Biochemist: The target is the CRISPR system Cms protein Csm2 from Chromatiaceae, with this sequence: MDLSRVRFGANLEAQLFNEVAQRCAKTISESNQRCNKPSQLRRFYDELLMWVAKVEQAPERFAEYRPFILMLNAKAAYAKGRDLVDANFVALLNHCLRQAEDAKTLGQVKLFLEAFLGFYKAERPREN

The starting nanobody is: EVQLVESGGGLVQPGGSLRLSCAASGFTSILFHAIGWVRRAPGKGEELVAYIISAADKTDYADSVKGRFTISADISKNTAYLQMNSLRVEDTAVYYCAKLSLLFGLGPDHWGQGTLVTVSS

In silico complex, binder last:
């Protein structure tokens, strides 16, 4: 899976939250029909949102929260071992989370995954 | 709980300026969201005039206001602003601050109460 355009930090690509997110959604929706159900991918986003809410309330504590945010990678690897998600989703999540180095980049990652899930629902609209 | 409170509307002559404010309250930081201004004019539908994604340093504008309106944000005050210069009679509308969702293509998922802008001589 090509993740080279999924970049956070300074000078974001104009299509990051549009074409880039949409291509990721299409690729993952097509990679394994037996896993990556929208509800499974949404659970990782929802857990990320709980950490985003903590950072929203106390941005100065980001370094304290970062190890637990990165623990989502371990949870995704576990879900892959149970055939709930595939290697492409695990790679996307890890690529995004390792770039969340402060509150601003966490915000960009959150917004990217939000756009990704919006497009993903459109790719698999009748699945739960 | 997200609350968006608009202020700064009023009566102004054509060619004048106004600055609208949108104060976010509760536990929401505007850093993590797309914030926009939507206006509703008599006899017209809704128009998204500007939005800002502070985490991405991205702003965008409707063609009808480009060069005249500037959206900005002050993260430390959790407030977004719309600077409206060179106002025209057709800018008369109720202006709403909105939290926009990327899940639904920048559709609003929360609205403020609105602030009235009237441009007339």
């Amino acid at each position: 899976m090509d993740l080279s355009r999924v970049r956070f930090g300074a000078n974001l690509e104009a299509q990051l939250f549009n074409e880039v997110a949409q291509r990721c959604a299409k690729t993952i929706s097509e990679s394994n029909q037996r896993c990556n159900k929208p509800s499974q991918l949404r659970r990782f986003y929802d857990e990320l949102l709980m950490w985003v809410a903590k950072v929203e309330q106390a941005p100065e504590r980001f370094a304290e929260y970062r190890p637990f945010i990165l623990m989502l990678n371990a949870k995704a690897a576990y879900a892959k071992g149970r055939d709930l998600v595939d290697a492409n989703f695990v790679a996307l999540l890890n690529h995004c989370l390792r770039q969340a180095e402060d509150a601003k980049t966490l915000g960009q990652v959150k917004l990217f995954l939000e756009a990704f899930l919006g497009f993903y629902k459109a790719e698999r609209p009748r699945e739960n | 709980e997200v609350q968006l409170v608009e202020s700064g509307g009023g009566l102004v002559q054509p060619g004048g300026s106004l600055r609208l404010s949108c104060a976010a309250s509760g536990f929401t930081s505007i850093l993590f969201h797309a914030i926009g201004w939507v206006r509703r004019a008599p006899g017209k539908g809704e128009e998204l005039v500007a939005y800002i994604i502070s985490a991405a340093d991205k702003t965008d504008y409707a063609d009808s206001v480009k060069g005249r309106f500037t959206i900005s944000a002050d993260i430390s005050k959790n407030t977004a602003y719309l600077q409206m210069n060179s106002l025209r009679v057709e800018d008369t509308a109720v202006y709403y601050c909105a939290k926009l969702s990327l899940l639904f293509g920048l559709g609003p998922d929360h609205w403020g109460q609105g602030t009235l802008v009237t441009v007339s001589s």

All the structures and binding effects we discuss are computed, and none is measured.

With residues numbered sequentially along each chain, what does the binder edit p.Ala55Met do?

Structural biologist: It is disfavored by the calculation, so the starting design remains the running best. Ala55, in CDR2, rests against the target's Gly107 and Gln108, with a backbone hydrogen bond to the latter. With methionine there is no reliable model of the complex, perhaps because the longer side chain lacks room.

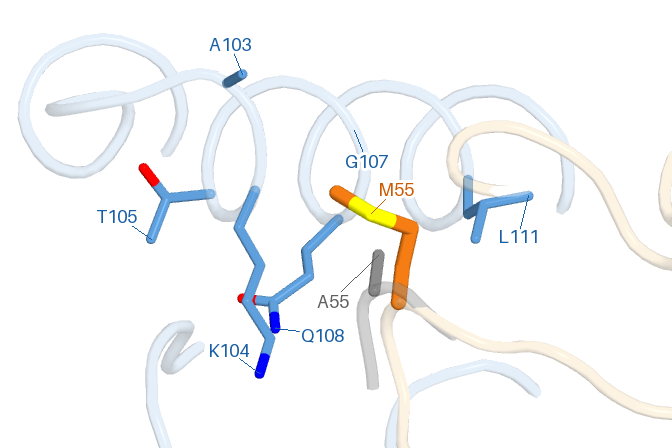
The p.Ala55Met site, with the old side chain gray, the new one orange, and target residues including Gly107 and Gln108 blue. Here and below, any dashes link polar atoms that lie close in one sampled model; the description keeps to bonds found in a majority of the models.

Biochemist: What about p.Ala56Ile, next door?

Structural biologist: The calculation disfavors it too. The binder's Ala56 lies against Leu12 and Phe17, both in target loops. Isoleucine matches their hydrophobic character, yet the binder's placement becomes uncertain, which suggests a problem of size.

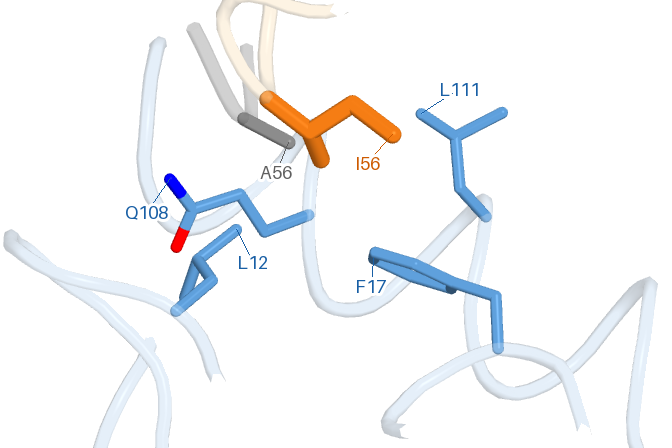
Close-up of p.Ala56Ile with target Leu12, Phe17, Gln108 and Leu111.

Biochemist: How does p.Asp57Gly fare?

Structural biologist: This edit is disfavored. Asp57 in CDR2 forms a salt bridge with the target's Lys104. Glycine removes the negative charge and loosens the backbone, and either could explain why no dependable binding arrangement emerges.

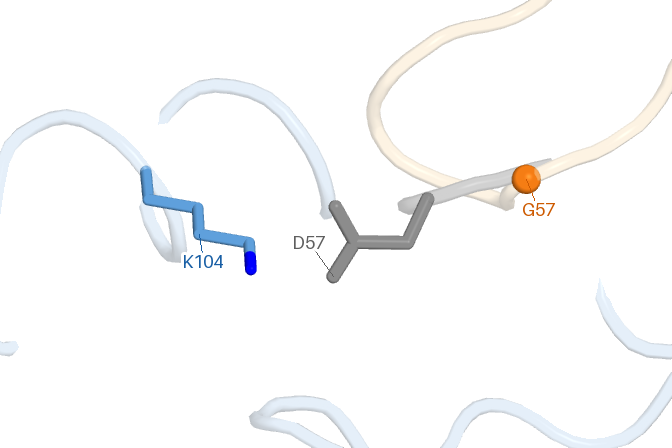
Close-up of p.Asp57Gly with target Lys104.

Biochemist: And p.Ala55Val?

Structural biologist: It comes out about level with the running best and is not kept. Valine preserves alanine's packing against target Gly107 and Gln108, along with the backbone hydrogen bond. Elsewhere, binder Leu31 loses target Ala103 and Lys104, and binder Phe32 loses target Leu106. A compact side chain seems tolerable here.

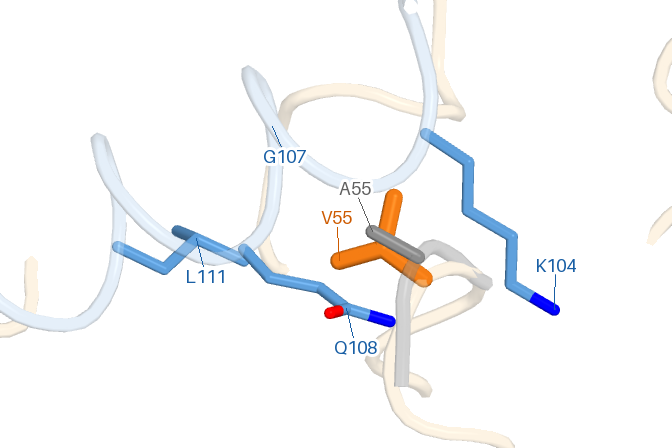
The p.Ala55Val site beside target Lys104, Gly107, Gln108 and Leu111.

Biochemist: What happens with p.Asp57Ser?

Structural biologist: Serine is disfavored by the calculation. It is polar but uncharged, so it cannot reproduce aspartate's salt bridge to target Lys104, and the modelled complex is again unreliable. Together with glycine, this suggests that the charge matters.

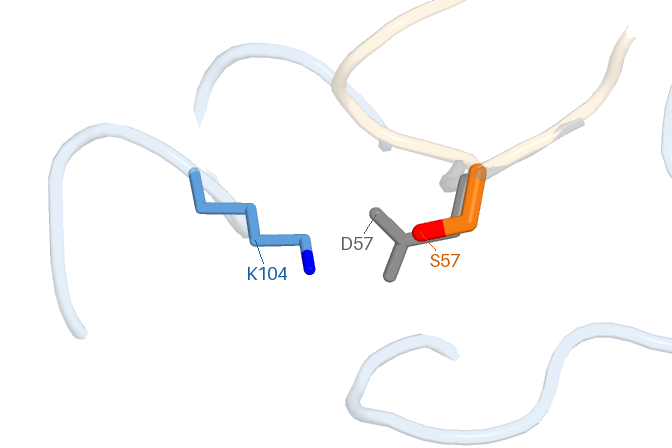
Close-up of p.Asp57Ser with target Lys104.

Biochemist: How does p.Ala55Arg compare?

Structural biologist: It is disfavored, and the starting design stands. Alanine's close fit against target Gly107 and Gln108 gives way to an uncertain placement. Since methionine and arginine both fare worse while valine is neutral, I infer that long side chains fit poorly.

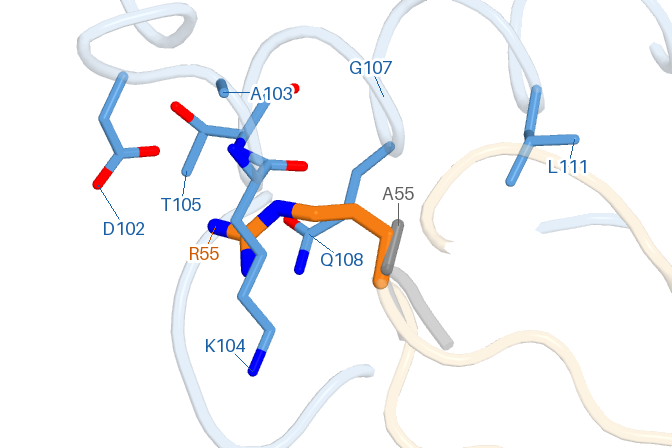
The p.Ala55Arg variant laid onto the earlier design's pose, with target residues including Lys104, Gly107 and Gln108.

Biochemist: The next step is p.Lys58Leu. What does it do?

Structural biologist: The calculation strongly favors it, making this the new running best. The contacts don't explain why. Lysine and leucine at this CDR2 position both merely graze target Ala14, and the binder's Ser101 even loses its hydrogen bond to target Glu114.

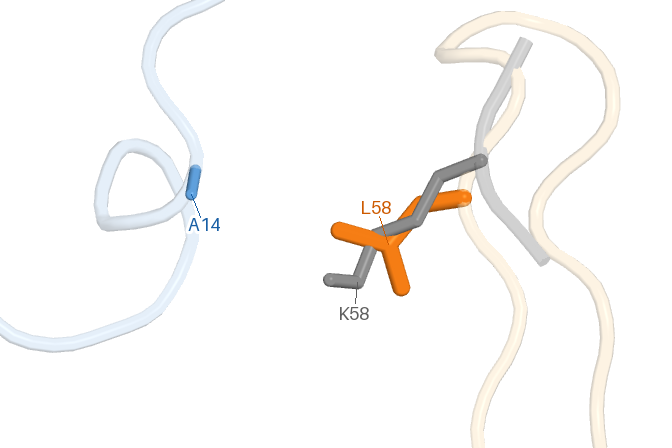
Close-up of p.Lys58Leu with target Ala14.

Biochemist: With Leu58 in the binder, what does p.Asp57Gly do?

Structural biologist: It is still disfavored, so aspartate stays. The salt bridge to target Lys104 disappears, and glycine makes no consistent contact of its own. Binder Leu58 now leans on target Phe17, but that apparently does not compensate.

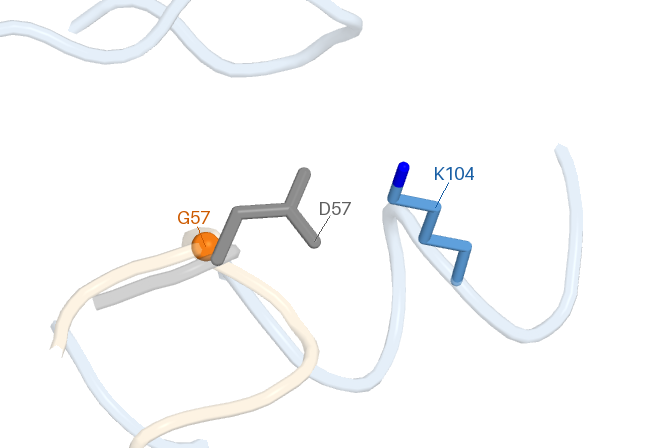
The p.Asp57Gly site beside target Lys104.

Biochemist: What about p.Thr28Asn, in CDR1?

Structural biologist: The calculation is essentially indifferent, and threonine stays. Both small polar residues only brush the target's Glu56, so there seems little to gain or lose in the exchange.

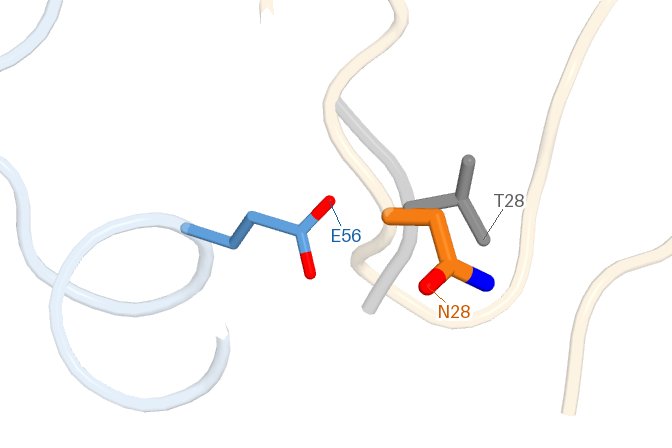
Close-up of p.Thr28Asn with target Glu56.

Biochemist: And p.Phe32Trp?

Structural biologist: That is strongly disfavored. Phe32 in CDR1 nestles among the target's helical residues Val52, Val55, Glu56, Ala103, Leu106 and Gly107, and makes a backbone hydrogen bond to target Lys110. With tryptophan, the binder cannot be placed with confidence. The larger ring system probably overfills this mostly nonpolar pocket.

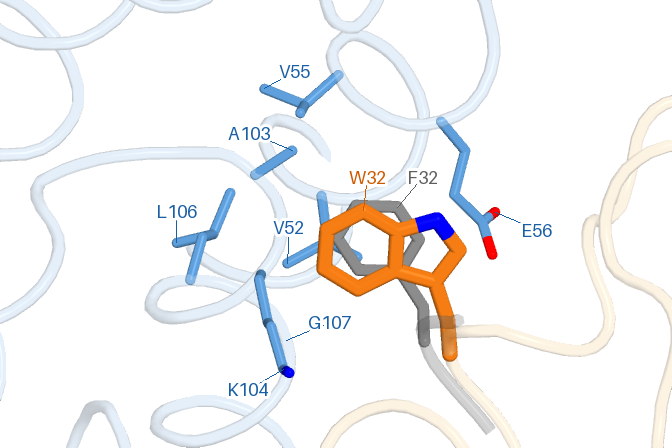
The p.Phe32Trp site among target residues including Val52, Val55, Leu106 and Gly107.

Biochemist: How does p.Leu103Met, in CDR3, turn out?

Structural biologist: It is strongly favored by the calculation and joins Leu58 in the running best. Leucine contacts target Glu114 and Leu117. Methionine keeps those and also reaches target Arg42, Tyr45 and Gly118. Its longer, flexible, unbranched side chain plausibly follows this helical surface better than leucine's forked end does.

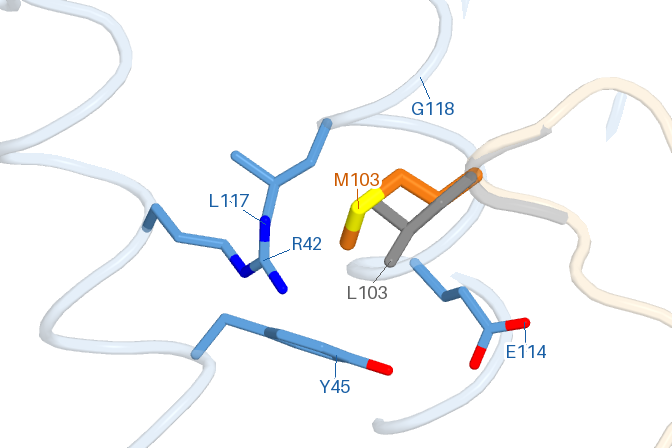
Close-up of p.Leu103Met with target Arg42, Tyr45, Glu114, Leu117 and Gly118.

Biochemist: What comes of p.Ala56Leu?

Structural biologist: The calculation disfavors it heavily. Alanine fits against target Leu12 and Phe17, whereas leucine leaves no trustworthy model of the complex. As with isoleucine, hydrophobicity seems unable to make up for added bulk.

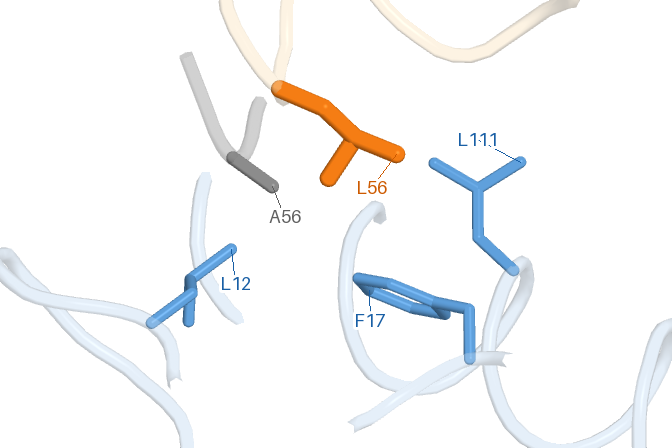
The p.Ala56Leu site beside target Leu12, Phe17 and Leu111.

Biochemist: And p.Phe32Val?

Structural biologist: Valine is disfavored. On the target, it keeps Glu56, Gly107 and the backbone hydrogen bond to Lys110, but no longer reaches Val52, Val55, Ala103 or Leu106. Binder His33 gains a hydrogen bond to target Lys110, binder Ile53 shifts from target Phe17 to Leu111, and binder Leu31 loses target Lys104. Valine appears too small for the pocket, just as tryptophan appears too large.

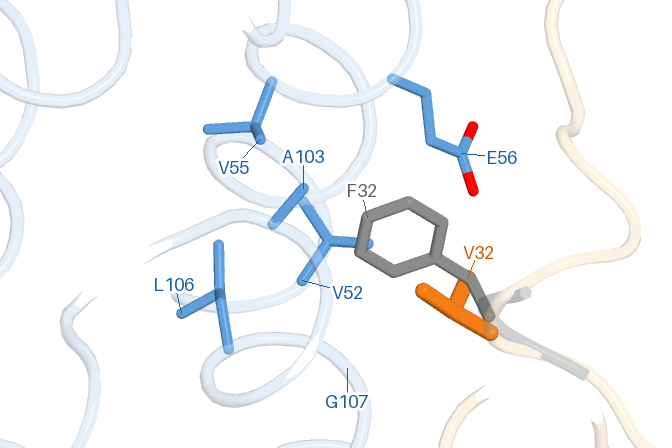
Close-up of p.Phe32Val with target Val52, Val55, Glu56, Ala103, Leu106 and Gly107.

Biochemist: What does p.Ala56Tyr do?

Structural biologist: It is disfavored by a wide margin. With an aromatic ring replacing the methyl group that meets target Leu12 and Phe17, the binding arrangement is uncertain. Every larger residue tried here fares worse, which points to a tight space.

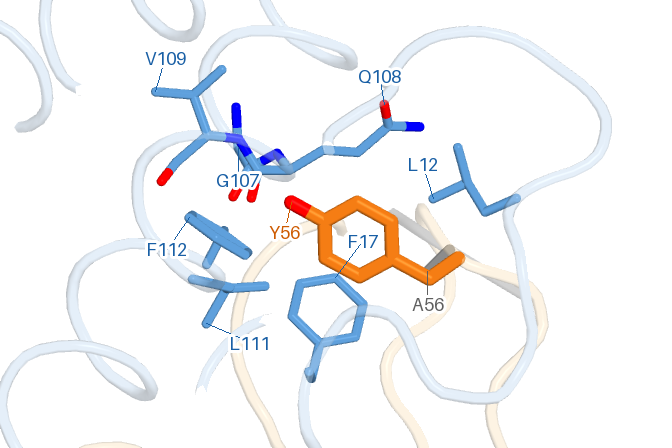
The p.Ala56Tyr variant laid onto the earlier design's pose, with target residues including Leu12, Phe17 and Leu111.

Biochemist: How about p.Ser29Tyr?

Structural biologist: This step is favored, and the running best now carries Tyr29, Leu58 and Met103. Serine makes a backbone hydrogen bond to target Glu56, whereas tyrosine lies against that residue. Nearby in CDR1, Phe27 and Thr28 gain contact with target Pro59, and Thr28 hydrogen-bonds to the backbone of Glu56, although binder His33 loses its bond to Glu56. The benefit may come from how the whole loop settles.

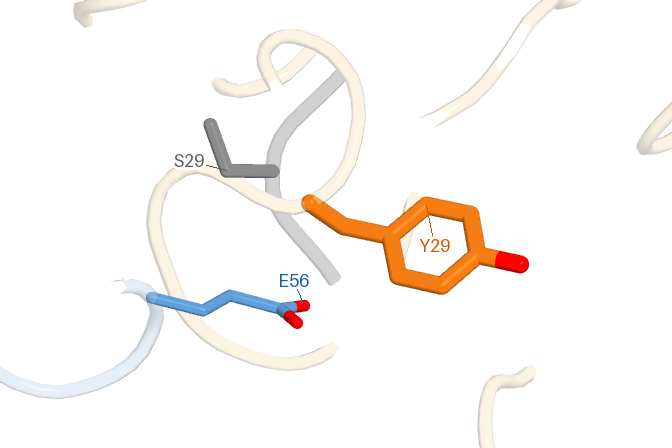
Close-up of p.Ser29Tyr with target Glu56.

Biochemist: What is the result of p.Leu31Phe?

Structural biologist: The calculation strongly disfavors it. Leucine touches target Ala103 and Lys104, while phenylalanine retains only Lys104. Binder His33 regains its hydrogen bond to target Glu56, but binder Phe27 and Thr28 lose the contacts they have just acquired. The rigid ring may push CDR1 out of position.

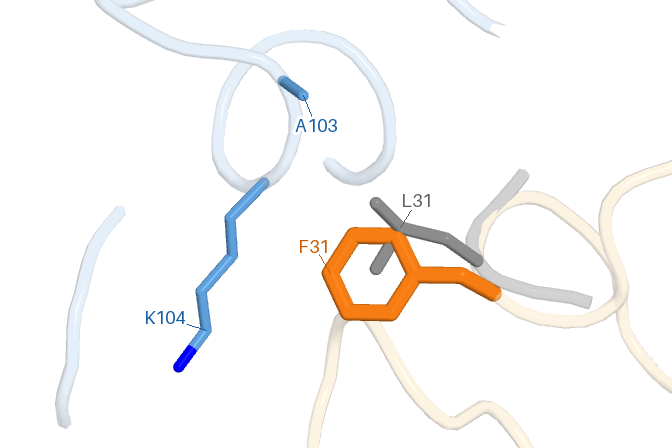
The p.Leu31Phe site beside target Ala103 and Lys104.

Biochemist: And p.His33Gln?

Structural biologist: It is neither favored nor disfavored, so histidine stays. In the running best, His33 hydrogen-bonds to target Lys110, and glutamine does the same, which may be why it can substitute. Binder Phe27 loses contact with target Pro59 at no evident cost.

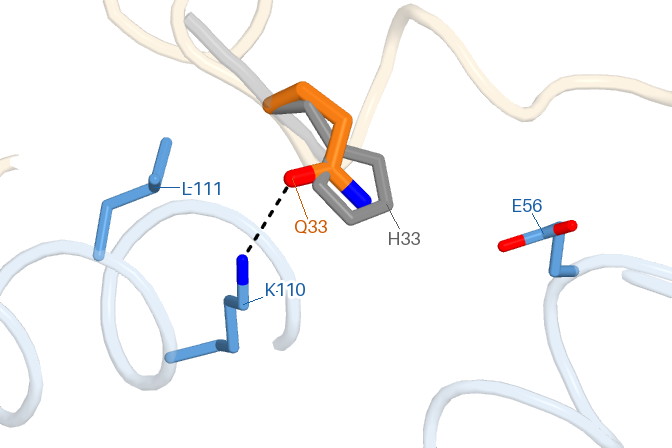
Close-up of p.His33Gln with target Glu56, Lys110 and Leu111.

Biochemist: What about p.Tyr29Phe?

Structural biologist: The calculation finds little difference, and tyrosine is retained. Either ring rests against target Glu56, so the hydroxyl group looks dispensable.

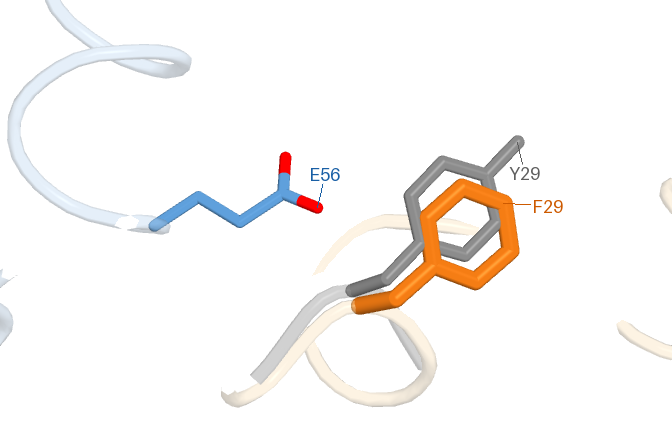
The p.Tyr29Phe site beside target Glu56.

Biochemist: Which design comes out best overall?

Structural biologist: The one carrying p.Ser29Tyr/p.Lys58Leu/p.Leu103Met. It is strongly favored over the start, and its interface is predicted with confidence. Its sequence is: EVQLVESGGGLVQPGGSLRLSCAASGFTYILFHAIGWVRRAPGKGEELVAYIISAADLTDYADSVKGRFTISADISKNTAYLQMNSLRVEDTAVYYCAKLSLMFGLGPDHWGQGTLVTVSS

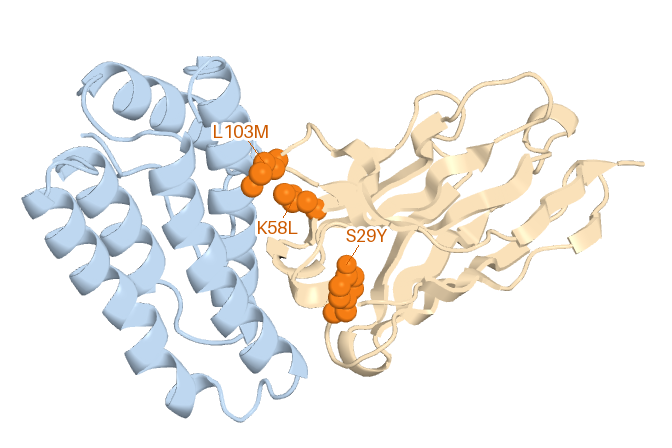
The whole final complex, with the target pale blue, the binder pale orange and the side chains that differ from the start as orange spheres.

Biochemist: So what does this target want from a binder?

Structural biologist: The predictions favor nonpolar side chains of closely matched size, supported by selected polar contacts. In CDR1, that means Phe32 in the pocket around target Val52, Val55 and Leu106, leucine at 31, and tyrosine or phenylalanine at 29 against target Glu56. Histidine or glutamine at 33 can hydrogen-bond to target Lys110.

In CDR2, they favor alanine or valine at 55, alanine at 56, and aspartate at 57 to pair with target Lys104. Leucine is much preferred to lysine at 58. In the final model it joins binder Ile53 against target Phe17, though that contact is absent when the gain first appears.

In CDR3, they favor methionine at 103, reaching across to target Arg42 and Tyr45. Binder Leu102 covers target Phe17, Leu111, Glu114 and Ala115, but no edit tests it.

The changes they argue against in the binder are long side chains at 55, added bulk at 56, loss of the charge at 57, phenylalanine at 31, and either tryptophan or valine at 32.